# Reading the interface of a minibinder against a DUF2380 domain-containing protein

The target is a DUF2380 domain-containing protein from Pseudomonadota, and the sequence shown may be one domain of it.

Target sequence: MGRNRKALLAALALLTAAVMGSPGSAAGAALRVAVADFDYSDTSGEPRDQAAEHAARVGAFAGILRQSLAEGGYSVVPLGCPESACSVGSLGPDALVAAARKAGARFLVYGGIHKMSTLIQWGKVQAVDLERDKLVLDRSITFRGDTDEAFRRAAGFVVQELEAAVPKP

Starting minibinder, 66 residues: MTKREKLKKQFLKMFYFMLAEKYGPKSGMSKEELKKLAEKYYKKYGEELLKLYEKEDDYIFAFDIQ

Structure prediction before any mutation:
Amino acid sequence: MGRNRKALLAALALLTAAVMGSPGSAAGAALRVAVADFDYSDTSGEPRDQAAEHAARVGAFAGILRQSLAEGGYSVVPLGCPESACSVGSLGPDALVAAARKAGARFLVYGGIHKMSTLIQWGKVQAVDLERDKLVLDRSITFRGDTDEAFRRAAGFVVQELEAAVPKP
Amino acid sequence: MTKREKLKKQFLKMFYFMLAEKYGPKSGMSKEELKKLAEKYYKKYGEELLKLYEKEDDYIFAFDIQ
Repeated sequence: MGRNRKALLAALALLTAAVMGSPGSAAGAALRVAVADFDYSDTSGEPRDQAAEHAARVGAFAGILRQSLAEGGYSVVPLGCPESACSVGSLGPDALVAAARKAGARFLVYGGIHKMSTLIQWGKVQAVDLERDKLVLDRSITFRGDTDEAFRRAAGFVVQELEAAVPKP
Repeated sequence: MTKREKLKKQFLKMFYFMLAEKYGPKSGMSKEELKKLAEKYYKKYGEELLKLYEKEDDYIFAFDIQ
């Protein structure tokens, strides 16, 4: 009841968060967060080539995490990865952590999404405190639908989980 | 095969893949042990998942894989 769930759905209203840009500048420099690219796999067996659609959805998913965390007052830092995607699947955990430390991040968020069917997606989201070398979030999720809207809702849910697991800015 | 039976198979497969990713070969867990554990997770969560997906609800279901 006391939680403003419309703030999560209002993540679609990114324009109102832009009006609040000054709070981030006052608070956010101390809590740097890097959000990796998310891995994607498709085990559905569907014959249609959907690679471009899924790359876009997974990219948008990670983009929502970055934007929502920035709106929440965190300092979201970019990762510099040499030639491959900055994902745990592409680099492995050690190289991804090294890239996050080089970027000055205190927290690193990573994970992946898997398509089982048109209806069933599942994913894993992890967040590590790089200062303490401690995993602070390790959640498995499943969500209905292989659509832009379904991935957007899943990203909104993951933002809630991250904000609960990572210290307030 | 009914829609419900298809969903049951898919959720069992989902739990199997989640567990295989977590435990992998290094854990020493056999494929049969992973299947038994996936069935245990399905028994715990499967009816709720079936109800949510049959209603066509836009629900995110989250859990911890132990």

Every structure and every outcome below was computed; none of it was measured in an assay, so whether any of these designs binds is unknown.

## Helix 2 and the segment that follows it

The first variant was Y53R, a swap in the binder's helix 2, with the starting design as the parent. It was a predicted loss, and the parent stayed. Y53 had packed on the target's L119, I120, F143 and R144, and its side chain had hydrogen-bonded to T142 and to the backbone of F143 and R144. R53 kept only packing on R144, which carries the same positive charge. Repulsion there, along with the lost aromatic contacts, probably explains the result, even though the binder's Y59 picked up contacts with T142, F143 and R144.

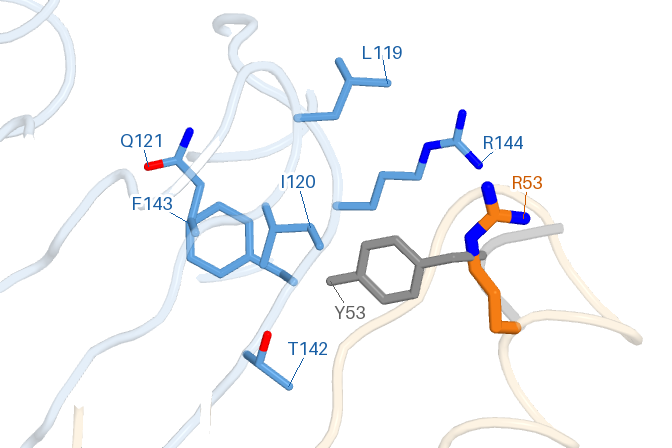
Close-up of Y53R, with the old side chain gray, the new one orange and the target's L119, I120, Q121, T142, F143 and R144 blue. These views use one predicted model apiece and draw its polar contacts as dashes; some don't hold up in repeat predictions, and the text doesn't count them.

Next came F61Y, in the binder's short strand. The swap was predicted to be neutral, so the parent was unchanged. F61 had packed on the target's T142 while its backbone paired with the backbone of that same residue. Y61 kept the backbone pairing but lost the packing. The side chain probably matters less here than the strand pairing does.

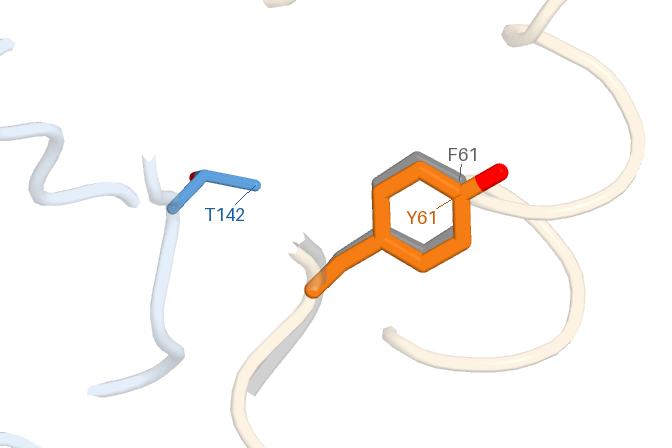
Close-up of F61Y beside the target's T142.

E56R/I65V changed two loop positions of the binder. The pair was predicted to be strongly deleterious, and the parent stayed. E56 had packed on the target's R144, while I65 had only grazed S140. The variant's predicted placement was too uncertain to read new contacts from. Putting a positive charge where an acid had faced R144 is a likely problem, but this pair alone can't separate the two swaps.

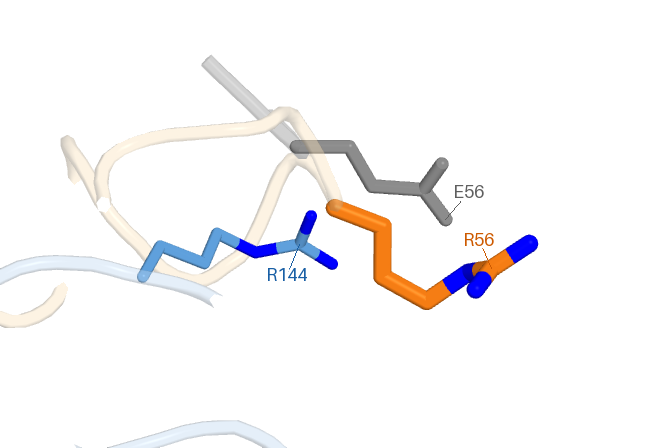
Close-up of E56R, laid onto the earlier design's pose, with the target's R144.

## The far end of helix 1

K22H sat toward the end of the binder's helix 1. It was a predicted gain, and this variant became the new parent. K22 had made only slight contact with the target's K124 and D138. H22 formed a hydrogen bond to K124, and the neighboring E21 gained one to H114. Removing a lysine from beside the target's own lysine probably eased a charge clash, while histidine could still make a polar contact.

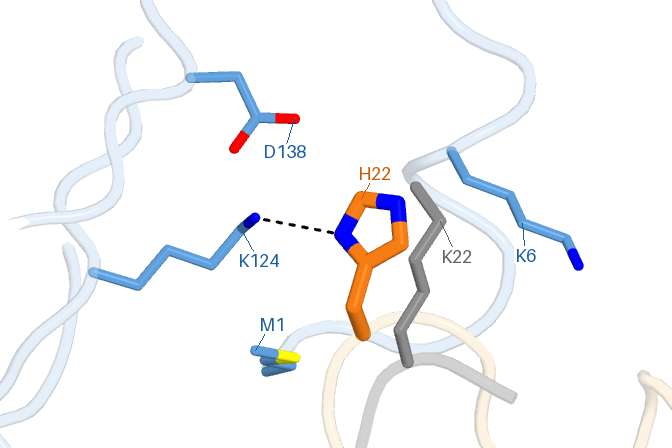
Close-up of K22H with the target's M1, K6, K124 and D138.

## The I60 pocket and its neighbors

L49M/I60F paired a helix 2 swap with one in the loop before the strand. It was expected to hurt badly, so the K22H design remained the parent. I60 had packed on the target's F143, R153, A154 and F157; L49 had scarcely met T142. No reliable placement emerged for the variant. Phenylalanine may be too large for the space isoleucine filled, although L49M could also have contributed.

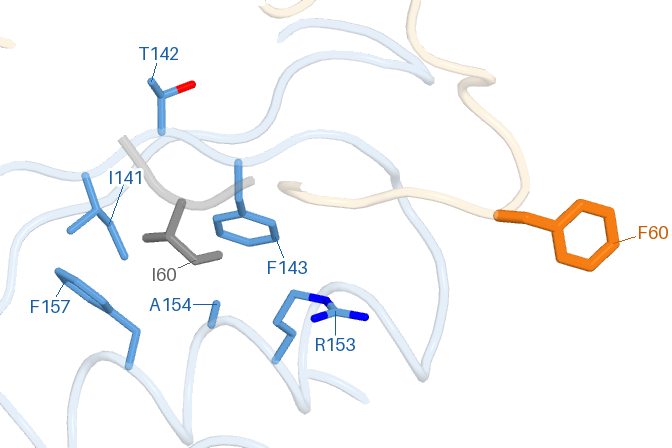
Close-up of I60F, laid onto the earlier design's pose, with the target's I141, T142, F143, R153, A154 and F157.

K13G/I60Y joined a helix 1 swap to another aromatic at position 60. A large predicted loss followed, and the parent held. K13 had packed on the target's M116, a contact that glycine, with no side chain, could not reproduce. I60 had the same four partners as before. Again the modelled placement was unreliable, so the harm can't be divided between the lost side chain and the bulkier one.

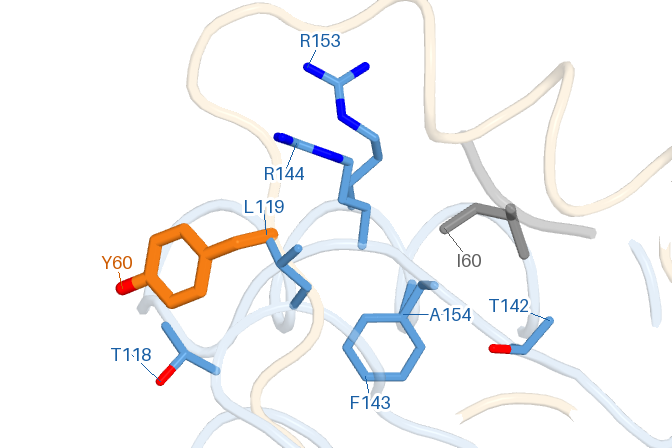
Close-up of I60Y, laid onto the earlier design's pose, with the target's T118, L119, T142, F143, R144, R153 and A154.

I60V then tested position 60 by itself. The swap was predicted to be harmless but no improvement, so the parent did not change. V60 still packed on the target's A154 and F157, while the contacts with F143 and R153 dropped away. Valine is slightly smaller than isoleucine but just as greasy, which probably let it keep the core of this contact.

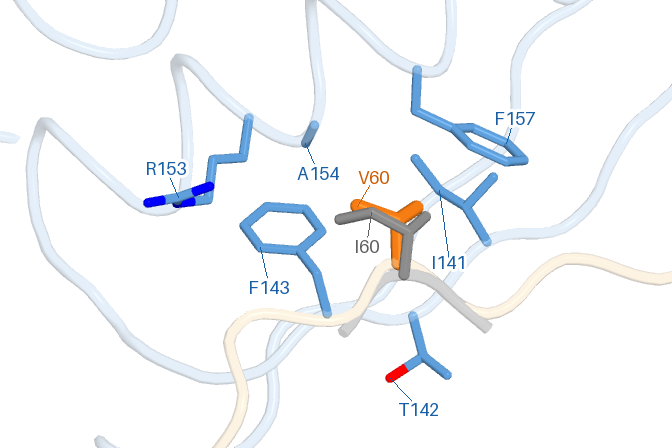
Close-up of I60V with the target's I141, T142, F143, R153, A154 and F157.

## Both helices, then the loop

Q10M/L49A touched one position in each helix of the binder. It was predicted to be severely harmful, and the parent stayed. Q10 had packed on the target's I120; M10 packed on both I120 and S117. L49 had hardly touched T142, and A49 made no steady contact with the target. These contacts don't explain so large a loss, and nothing here shows which swap caused it.

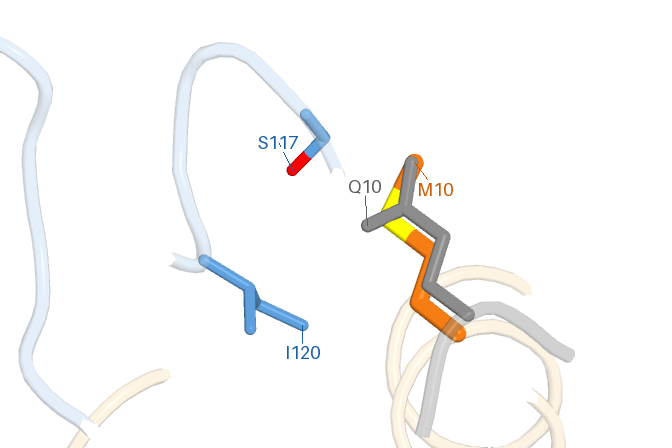
Close-up of Q10M with the target's S117 and I120.

D58G/F61A trimmed a loop residue and a strand residue. The pair came out about level with the parent, which was kept. D58 had packed on the target's R153; G58 reached R153 through a backbone hydrogen bond instead. A61 lost the packing on T142 but preserved the backbone pairing. Nearby, F63 shifted its packing from S140 to T142, and the backbones of E56 and Y59 both bonded to R144. Backbone contacts probably made up for the missing side chains.

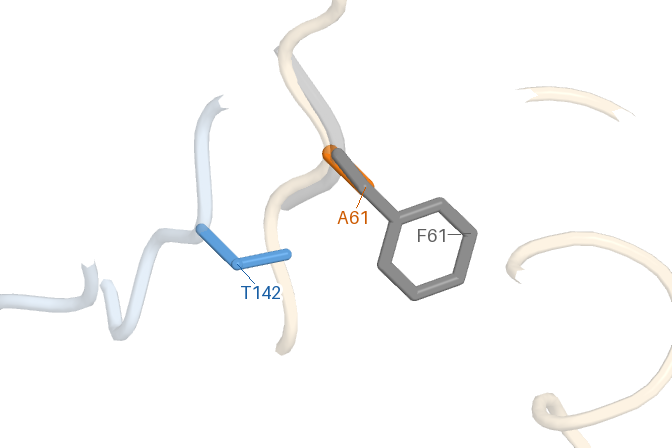
Close-up of F61A with the target's T142.

L49W/I60Y placed large aromatics in helix 2 and at position 60. A heavy predicted loss left the parent in place. As before, L49 had offered T142 little, while I60 had packed on F143, R153, A154 and F157. The variant settled into no dependable arrangement. Excess bulk is a plausible cause, with either residue able to supply it.

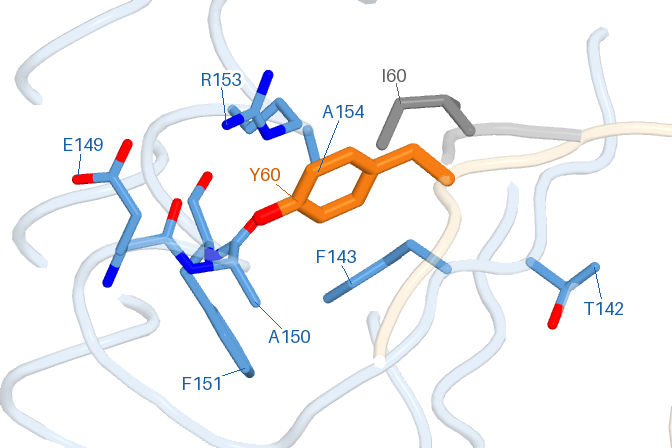
Close-up of I60Y, laid onto the earlier design's pose, with the target's T142, F143, E149, A150, F151, R153 and A154.

E56R returned as a single swap in the loop after helix 2. It was predicted to be strongly deleterious, and the parent stayed. E56 had packed on the target's R144, whereas R56 had no trustworthy placement. With no partner swap this time, the loss belongs to E56R itself, and the simplest inference is repulsion between two arginines.

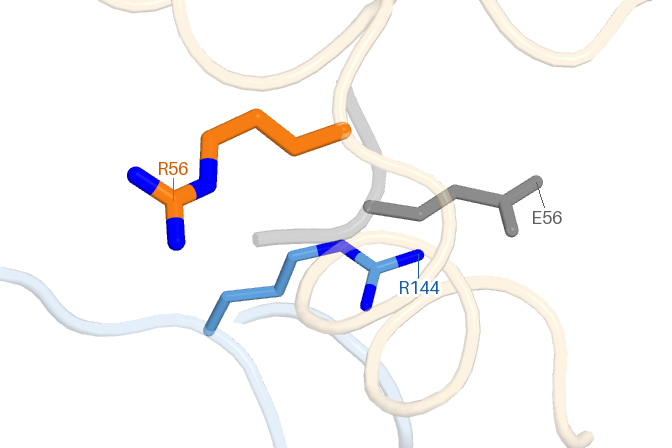
Close-up of E56R, laid onto the earlier design's pose, with the target's R144.

## Helix 1 again, and the strand

H22D/Y23E put two acids side by side in the binder's helix 1. The variant was expected to fare far worse, so the parent was retained. D22 made a salt bridge with the target's K124, replacing histidine's hydrogen bond. Y23 had no steady target contact, and neither did E23. Elsewhere, E21 lost its bond to H114, and Y53 lost its side-chain bonds to the backbone of F143 and R144. A well-matched charge at K124 evidently did not offset the rest, but the contacts don't settle which swap did the damage.

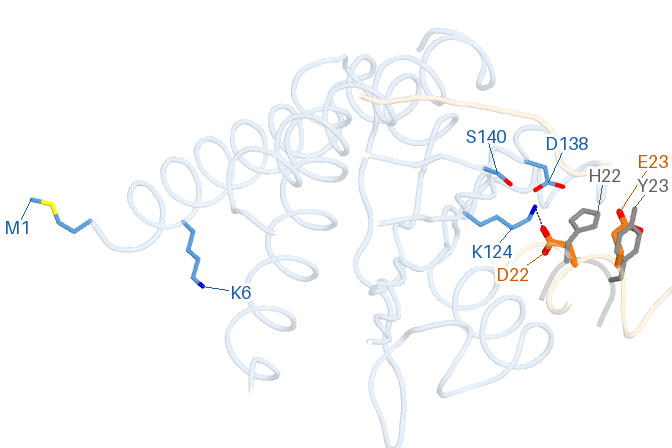
Close-up of H22D and Y23E with the target's M1, K6, K124, D138 and S140.

A62M/F63A exchanged a small strand residue for a large one, and its large neighbor for a small one. A large predicted loss kept the parent where it was. A62 had packed on the target's F157; F63 had packed on S140 and paired with its backbone. The model gave no secure placement for the variant. Methionine may have crowded the space that alanine fitted, but the loss of phenylalanine's bulk is an equally open explanation.

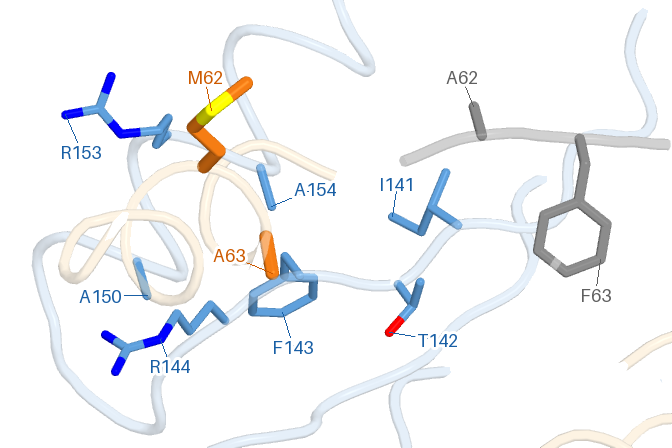
Close-up of A62M and F63A, laid onto the earlier design's pose, with the target's I141, T142, F143, R144, A150, R153 and A154.

I60V/F63I combined the earlier valine with a new strand swap. This was predicted to be beneficial, and the variant became the parent. V60 now packed on the target's I141 as well as F143, R153, A154 and F157. I63 kept both the packing on S140 and the backbone pairing. Because I60V alone had been neutral against the same parent, the gain points to F63I or to the pairing of the two.

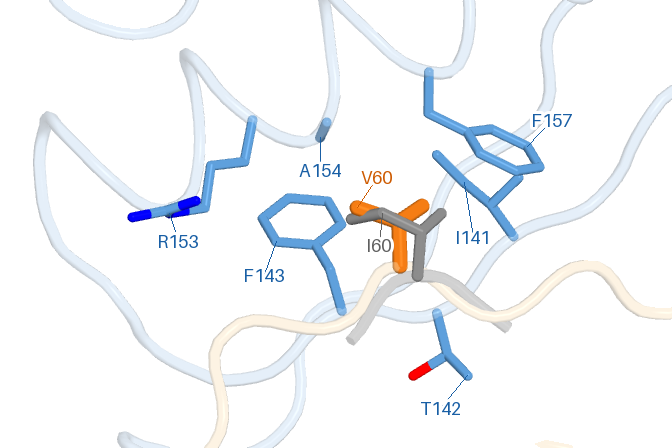
Close-up of I60V with the target's I141, T142, F143, R153, A154 and F157.

## The charged rim and the loop

E21D/D64L altered an acid in helix 1 and another in the loop after the strand. The result was predicted to be neutral, and the parent stood. E21 had packed on the target's W122 and K124 and hydrogen-bonded to H114. D21 kept W122 and formed a salt bridge with K124, but H22 lost its bond to K124. L64 gave up the salt bridge that D64 had made with R139. Charged contacts gained and lost may roughly have balanced.

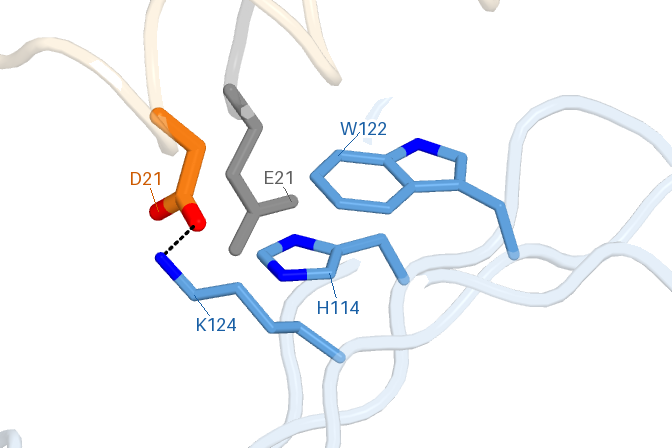
Close-up of E21D with the target's H114, W122 and K124.

K6R/D57P paired a helix 1 swap with one in the loop after helix 2. It was predicted to be helpful, and the variant was carried forward. Neither K6 nor R6 made steady contact with the target. D57 had barely met R144, while P57 packed on it, as E56 gave up its own packing there. Proline's nonpolar surface may suit the arginine's side chain, though K6R was never separated from it.

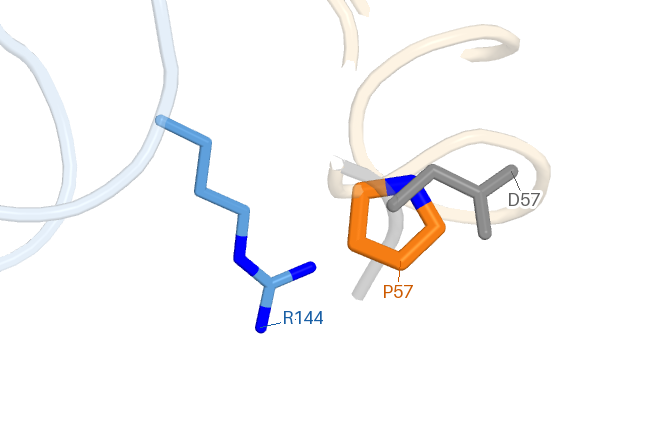
Close-up of D57P with the target's R144.

## The final design

That last variant was the best overall, with a large predicted gain over the starting design. It carries K6R, K22H, D57P, I60V and F63I.

Final sequence: MTKRERLKKQFLKMFYFMLAEHYGPKSGMSKEELKKLAEKYYKKYGEELLKLYEKEPDYVFAIDIQ

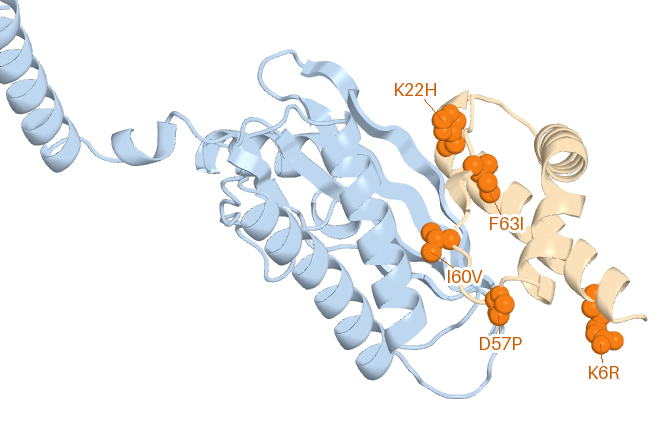
The whole final complex, with the target pale blue, the binder pale orange and the side chains that differ from the start shown as orange spheres.

## What this target wants from a binder

The predictions favor a greasy face on helix 1, where F11, M14, F17 and M18 cover the target's M116, I120 and W122; none of these four was varied, so their importance is inferred from contacts alone. Near K124, histidine at position 22 is favored over lysine.

Around R144, the predictions favor keeping the aromatic Y53 and avoiding arginine at 53 or 56. Proline at 57 came with a gain, but only alongside K6R.

At position 60, a compact greasy residue is favored, facing F143, A154 and F157. Phenylalanine and tyrosine appeared only in losing pairs, so avoiding them is sensible but unproven. Position 61 tolerated tyrosine alone and alanine beside D58G, which suggests that its backbone pairing with T142 matters more than its side chain. Isoleucine suits position 63 when valine is at 60. Every change at L49 came in a losing pair, so it is best left alone until tested singly.